# Nanobody substitutions against a viral sulfotransferase domain

The target is a sulfotransferase domain-containing protein from a viral metagenome.

Target sequence: MYIHLNLLGPYNSGTNIINNLLIKSFNDEIKYEGTIHIWKHSINLKDIEKSIKNNKDTLFVVVYRPLYSWFKSMEKEKYDIIWDKKIDSEITFSKIKFKNIIELYEEYYRMYKYLIETYENVICLEYYKICDINISYNYITQKVKPFNIDLLDTDSYNKILNTRSKKHGYPVNNSQEALDKKKILDEEQQEDFPINYDIVNFYEEEI

Starting nanobody, numbered sequentially along the chain: EVQLVESGGGVVQPGGSLRLSCVASRILSRIPIMAWYRQTPGNQRDWLATIFSSGKTLYADSVKGRFTVSRDNAKNTVYLQMNSLRPEDTALYYCRDVKRGYWGQGTLVTVSS

Modelled complex:
């Protein structure tokens, strides 16, 4: 039985929003205790791996957000990252230099892919599928059922999701058209820079 | 990329037993989570059992005590031992690589007198 959550993701991937949604939405068997075994934005694979191995009662949840929408969010708020906000410029994070912001994104999600594929207590949730009220309940249910984890009933879950969306201002996307537009925009802008599509395909494949 | 092939389905009388097999095309010891599901016509696939690479197992209440999931990493095979079968266990049974979302083609189990 899992009794703790530890979110993982880059800055601006939605880790805070999704953590708060999950701690309210699982049944009484999973509790958020405010214990953080590893910093959610860490890019240090050795430290993350040690934390995963030492905390078998913790479910580690990677949040995936597509590159372009993540980049636009990073342009608005870069936090402590040393970067001039240009897509092809060098960026420094955690004392590590990256050729550009795409390389930073690829390093995060390559590391997370390895963790997801290797450890039984590491799962991944796609940010935009969680945000889509029409599919969110079924999506999360299918992701956690193999762990014998149940959500609250559909009405209770959707109430929490709607409250969460309003509080943090992200849109509750109720139409396939709006989702398709956002997905198309992400795909079109990724064509400006080479990205490893094996990484993207891993996260965006149908289940 | 991953191929999963289920086998061992067939026709059995109520109270009988069957053992299903699922052979994976990948090194099984490196697949963290394998699971069994079943599906009746017109319905969604129902989760039955999970086996982790650690050997830990989980079961749905509807099959707990009757079904046992196991793995043989040397043979790249996951098994579902089904005992005390009932007519309502009649279904198409699937194994799944949970992390990657891959499914097998399924094996049919029919429980009837």

All structures and binding changes here are computed predictions, not measurements.

## CDR2 and the end of CDR3

Q: Should the binder's L58R and Y102R variant be considered a predicted downgrade from the starting design, our first reference?

A: Yes, a large predicted downgrade. In the reference, binder L58 in CDR2 rests against target F147, while Y102 in CDR3 grazes target E205. With both arginines, no reliable complex emerges. Placing a charge beside an aromatic ring may be costly, but the two substitutions cannot be judged separately.

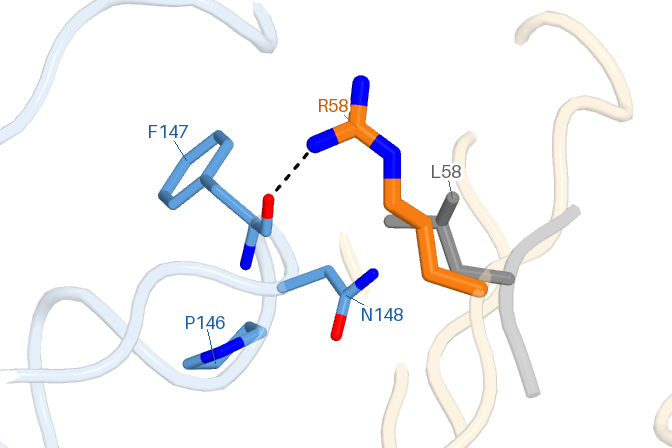
L58R beside target P146, F147 and N148, with the old side chain gray, the new one orange and target residues blue. These views use one predicted model apiece and draw its polar contacts as dashes; a bond that most other predictions lack is treated as absent in the text.

Q: Does G101N leave the target bound more firmly in the prediction than the reference does?

A: No, about as firmly. Binder G101 only brushes target I207, whereas asparagine offers an amide that hydrogen-bonds to target Q142. Such a bond may do little more than replace bonds to water. The reference keeps its glycine.

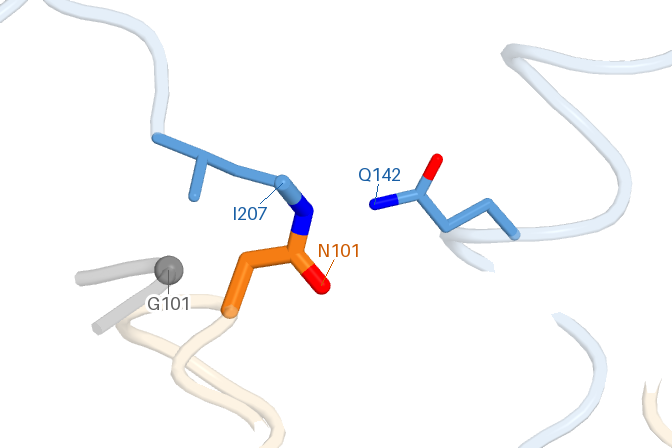
G101N with target Q142 and I207.

## The loops around target E120 and F147

Q: True or false: the P32H and I33R variant is expected to outperform the reference in binding the target.

A: False, it is expected to underperform badly. In the reference's CDR1, P32 lightly touches target I116 and E117, and I33 lies against target E120 and F147. The variant cannot be placed with confidence. Arginine might seem a natural partner for E120, but this spot also borders a hydrophobic ring, and either larger residue could crowd it.

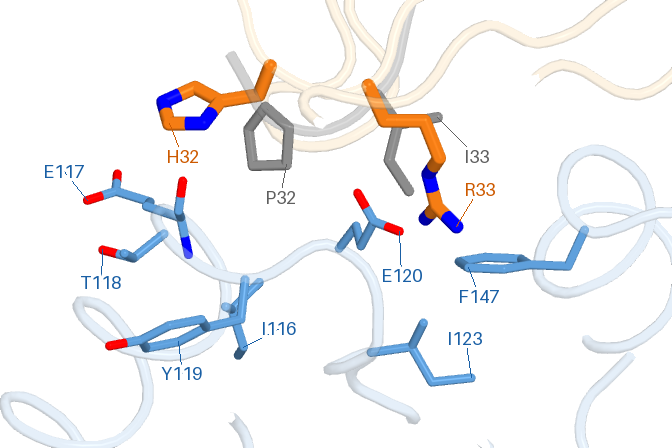
P32H and I33R laid onto the reference pose, near target I116, E117, E120 and F147.

Q: Does F52Y count as a predicted downgrade from the reference?

A: Yes, a severe one. Binder F52 in CDR2 presses against target E120 and F147, and with tyrosine the complex has no dependable arrangement. The only addition is a hydroxyl, which suggests that the ring's tip has little room or no suitable partner for a polar group.

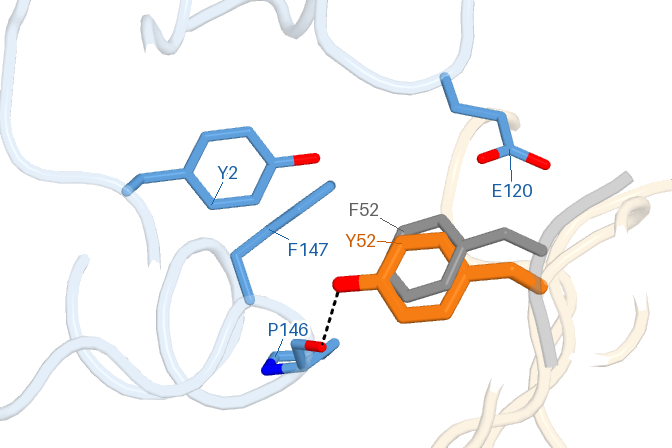
F52Y among target Y2, E120, P146 and F147.

Q: Are K56H and K99Y together expected to hold the target more firmly than the reference?

A: No, far less firmly. Binder K56 only skims target Y2 and E120, but K99 in CDR3 lies against target I116 and hydrogen-bonds to the backbone of I116, Y119 and V122. No convincing pose is found for the variant. K99 has more to lose, making it the likelier cause, although this pair cannot establish that.

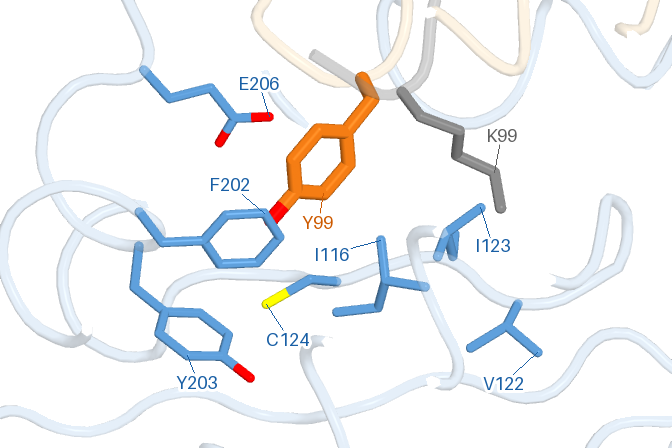
K99Y with target I116, V122, I123 and C124.

Q: True or false: I31L would beat the reference in predicted binding.

A: False, the two would roughly tie. Neither isoleucine nor leucine at this CDR1 position keeps a steady contact with the target. Elsewhere, hydrogen bonding to target E120 passes from binder S54 to S53, apparently an even exchange. The substitution is not carried forward.

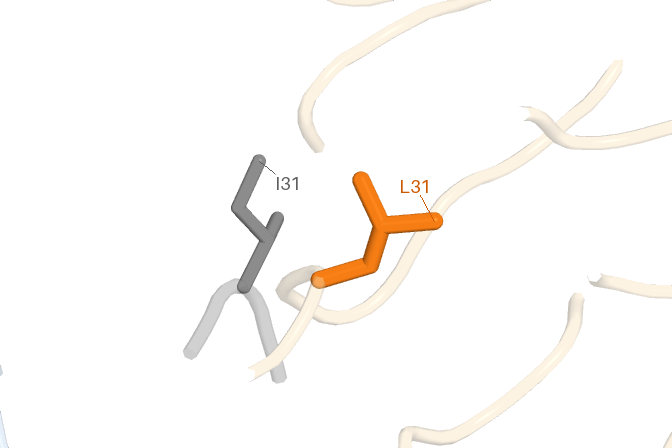
I31L with the old binder laid onto the new pose and no target residue close enough to draw.

## CDR3 near the target's C-terminus

Q: Should we regard G101P as a predicted downgrade from the reference?

A: Yes, a downgrade. Binder P101 settles against target E205, where glycine only brushes I207, and binder Q44 gains contact with target N138. However, binder W47 loses target N148, and S54 loses its hydrogen bond to target E120. Since asparagine is tolerated here, proline's restricted backbone is a likelier problem than simply having a side chain. The starting design remains the reference.

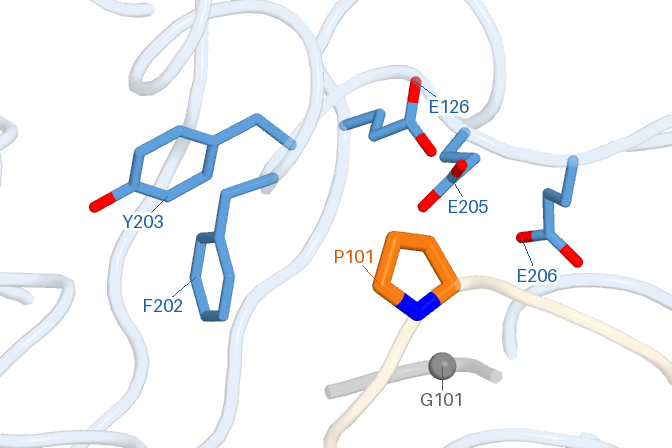
G101P with the old binder laid onto the new pose, near target F202, Y203, E205 and E206.

## The target's P146 and F147 patch and its surroundings

Q: Do I33V and L58G leave the target more firmly bound in the model than the reference does?

A: Yes, more firmly. Binder V33 keeps isoleucine's contacts with target E120 and F147, while G58 gives up leucine's contact with F147. Binder V98 and K99 now reach F147, although W47 loses target N148. Smaller side chains may let CDR3 settle closer to the ring, but neither substitution can be credited alone. Both enter the new reference.

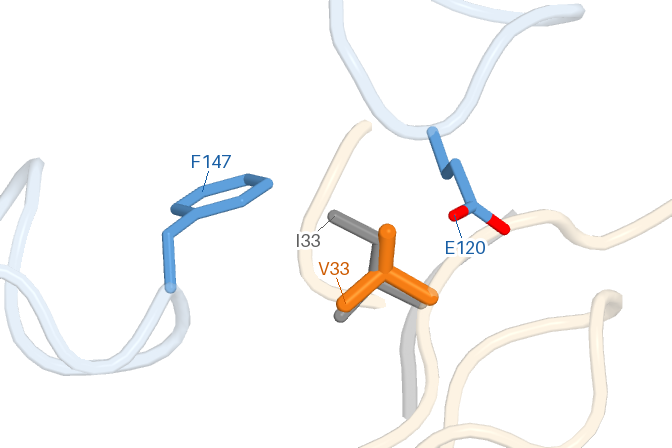
I33V beside target E120 and F147.

Q: True or false: the F52L and G101K variant is predicted to bind better than this reference.

A: False, it is predicted to bind far worse. Binder L52 retains contact with target E120 and F147 and adds P146. Unlike glycine, which has no steady partner here, K101 forms a salt bridge with target E205 and a hydrogen bond to the backbone of F202. Yet the pose shifts. Despite new contacts with target Q142, binder V33 loses F147, W47 loses P146 and P32 loses E117. The added polar bonds seem not to repay the disturbed packing.

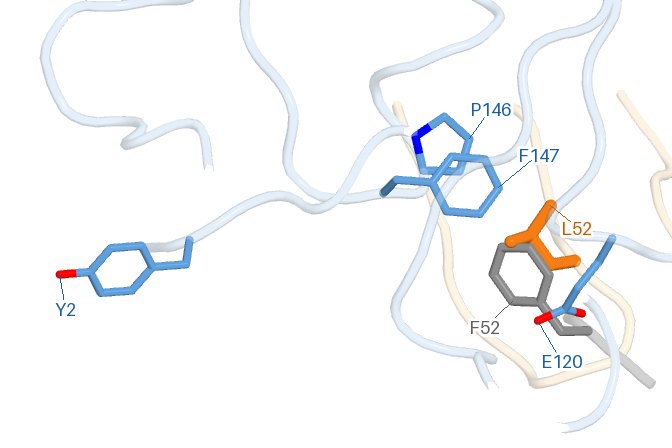
F52L among target Y2, E120, P146 and F147.

Q: Is F52Y a predicted downgrade when the reference carries V33 and G58?

A: Yes, again a large one. Binder F52 still rests on target E120 and F147, and tyrosine again leaves no trustworthy pose. Trimming positions 33 and 58 apparently does not make the hydroxyl acceptable.

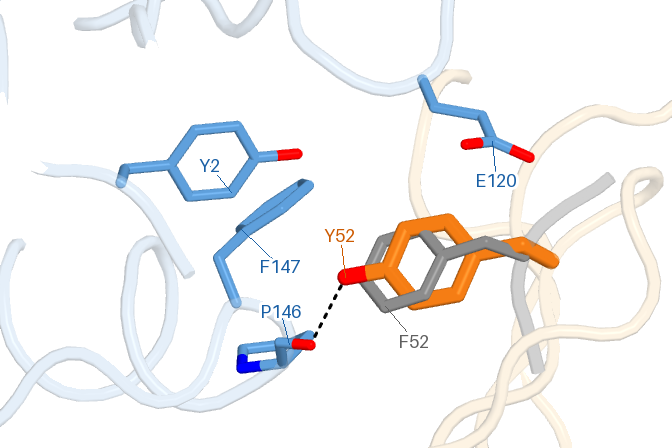
F52Y with target Y2, E120, P146 and F147.

Q: Would S54R with G101D give a firmer predicted hold than the reference?

A: No, a much weaker one. Binder S54 hydrogen-bonds to target E120 through both backbone and side chain, while G101 has no lasting contact. The variant's placement is uncertain. Arginine may be too long to reproduce serine's close bond, and aspartate may be repelled by target E204 and E205. Either could explain the result.

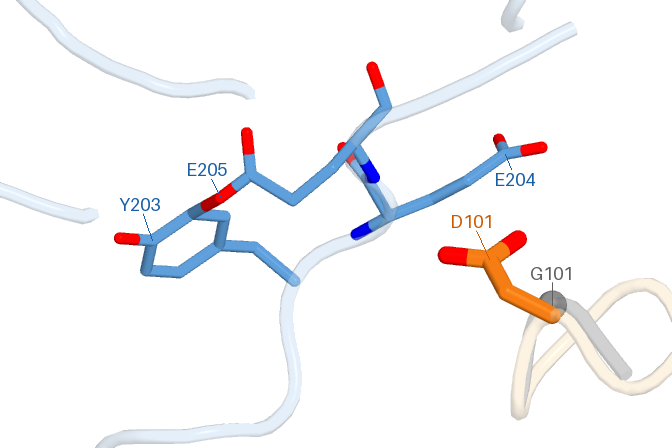
G101D laid onto the reference pose, near target Y203, E204 and E205.

## The target backbone from I116 to V122

Q: True or false: V33K with K99R would outperform the reference in modelled binding.

A: False, it would fall far short. Binder V33 contacts target E120 and F147, while K99 bonds to the backbone of target I116, Y119 and V122 and leans on I116, E120 and F147. The variant yields no credible complex. As with I33R, a long, charged residue at 33 accompanies a large loss, but arginine's broader tip at 99 could also contribute.

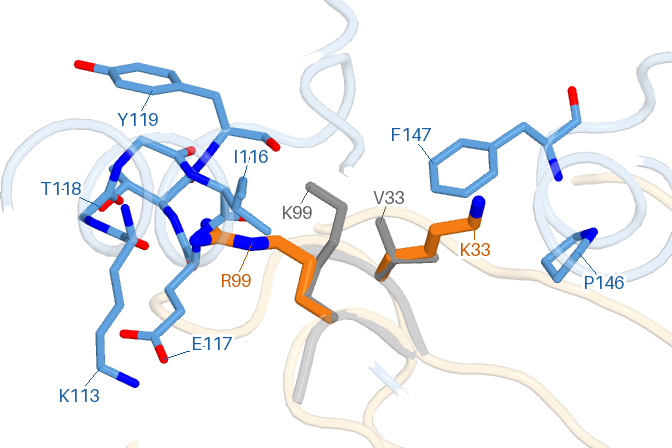
V33K and K99R laid onto the reference pose, near target I116, Y119, P146 and F147.

Q: Should K99Y alone be considered a predicted downgrade from the reference?

A: Yes, a steep downgrade. Lysine's slender chain brings a hydrogen-bond donor to the backbone of target I116, Y119 and V122, whereas the tyrosine variant finds no reliable fit. A rigid ring probably cannot approach in the same way. This substitution is damaging without K56H, which supports the earlier suspicion.

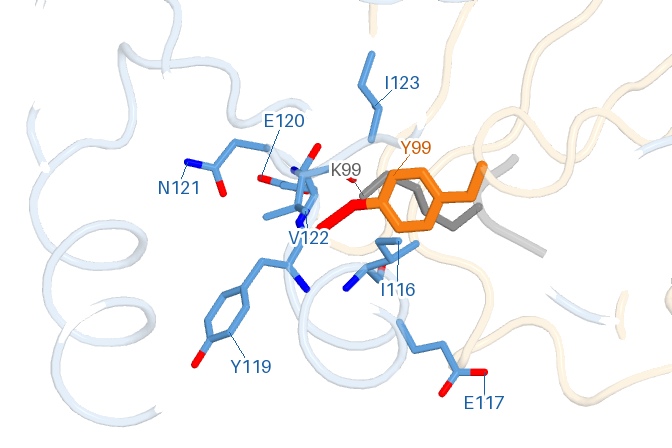
K99Y with target I116, Y119, E120 and V122.

Q: Is K99N expected to leave the target bound more firmly than the reference does?

A: Yes, more firmly. Binder N99 keeps the contact with target I116 and the bonds to the backbone of Y119 and V122, though not lysine's bond to I116 or its packing against E120 and F147. Binder R26 gains a salt bridge with target E117 as R100 stops packing there, and binder Y37 engages target Q142. Position 99 thus seems to need a donor that fits, with no requirement for positive charge. K99N joins the reference.

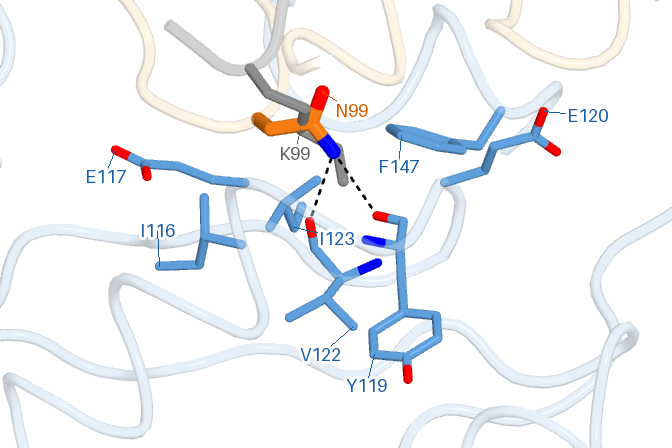
K99N with target I116, Y119, V122 and F147.

## Loop positions facing target E120 and E206

Q: True or false: the S29P and S53L variant is expected to bind better than the reference.

A: True, it is expected to outperform it. Binder position 29 has no steady target contact before or after. Binder S53 bonds to target E120 through its side chain, whereas L53 uses its backbone. Binder Y102 gains contact with target E206, and R100 leaves the like charge of target K113, but salt bridges from binder R96 to E204 and R100 to E117 disappear. These mixed changes do not clearly explain the gain, though proline might steady CDR1. Both substitutions enter the reference.

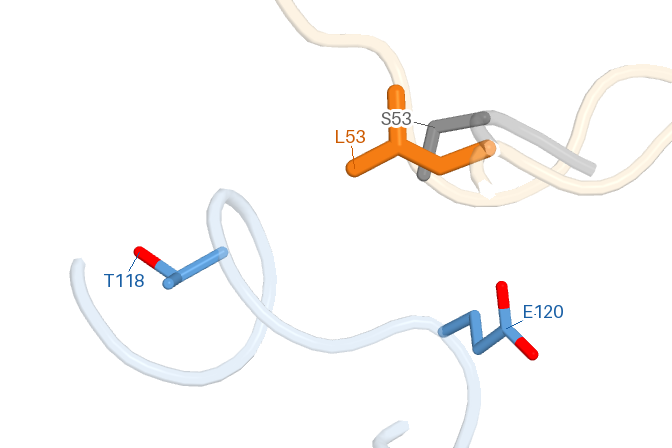
S53L beside target T118 and E120.

Q: Does F52I with G101S amount to a predicted downgrade from this reference?

A: Yes, a major one. Binder I52 keeps phenylalanine's contact with target E120 but loses F147, and binder L53 and S54 lose their hydrogen bonds to E120. S101 makes only glancing contacts, adding target E126 and E205 to glycine's K143 and E206. The losses cluster in CDR2, suggesting that the ring helps position that loop, although F52I is not tested alone.

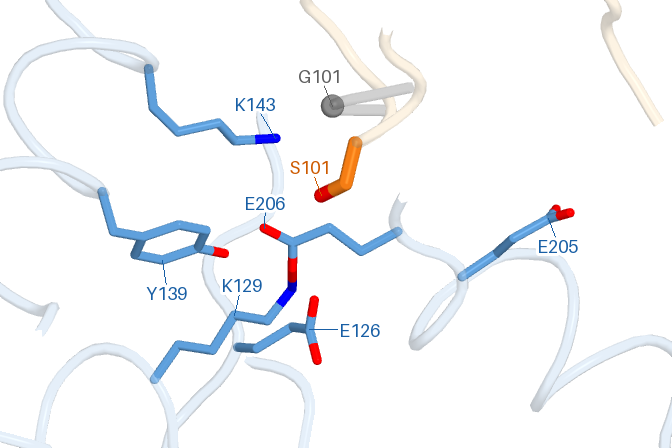
G101S with target E126, K143, E205 and E206.

Q: Do P32K and N99K give firmer predicted binding than the reference?

A: No, much weaker binding is predicted. Binder P32 nestles against target E117, T118, Y119 and E120. N99 touches target I116, bonds to the backbone of Y119 and V122, and pairs its own backbone with that of C124. The variant has no well-defined pose. Because earlier references accommodate K99, suspicion falls on replacing the compact proline, though undoing K99N probably costs something too.

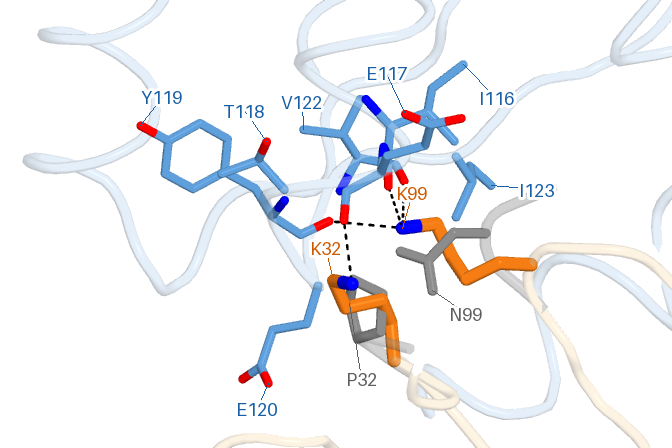
P32K and N99K with target I116, E117, T118, Y119, E120 and V122.

## The whole interface

The best design carries S29P, I33V, S53L, L58G and K99N. Its interface is modelled with confidence, and it is predicted to bind far better than the start.

Final sequence: EVQLVESGGGVVQPGGSLRLSCVASRILPRIPVMAWYRQTPGNQRDWLATIFLSGKTGYADSVKGRFTVSRDNAKNTVYLQMNSLRPEDTALYYCRDVNRGYWGQGTLVTVSS

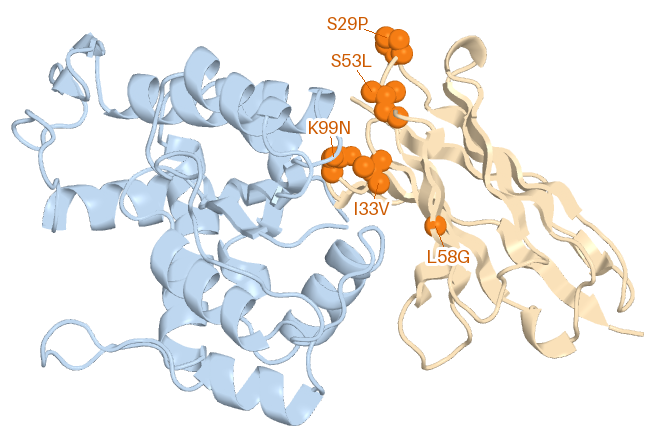
The final complex, with the target pale blue, the binder pale orange and side chains that differ from the start shown as orange spheres.

The predictions favor a close, nonpolar fit over target P146 and F147, supplied by binder V33, F52 and V98 with help from A35, W47 and T50. Phenylalanine is preferred at 52: tyrosine alone fares badly, as do leucine and isoleucine in paired substitutions. Valine at 33 and glycine at 58 are favored together, as are proline at 29 and leucine at 53.

Around this patch, the predictions favor compact residues and well-placed hydrogen bonds. Binder P32 fits against target E117 through E120, binder S54 and the backbone at 53 hold E120, and binder Y37, R45 and R96 bond to target Q142. Asparagine is the best residue tried at 99, where it meets the backbone of target Y119 and V122.

The predictions argue against tyrosine at 52 or 99 and proline at 101. Long, positively charged side chains at 32, 33, 54 and 58 also look risky, though that evidence comes only from paired substitutions. Even beside the target's glutamates, preserving the fit appears to matter more than adding an opposite charge.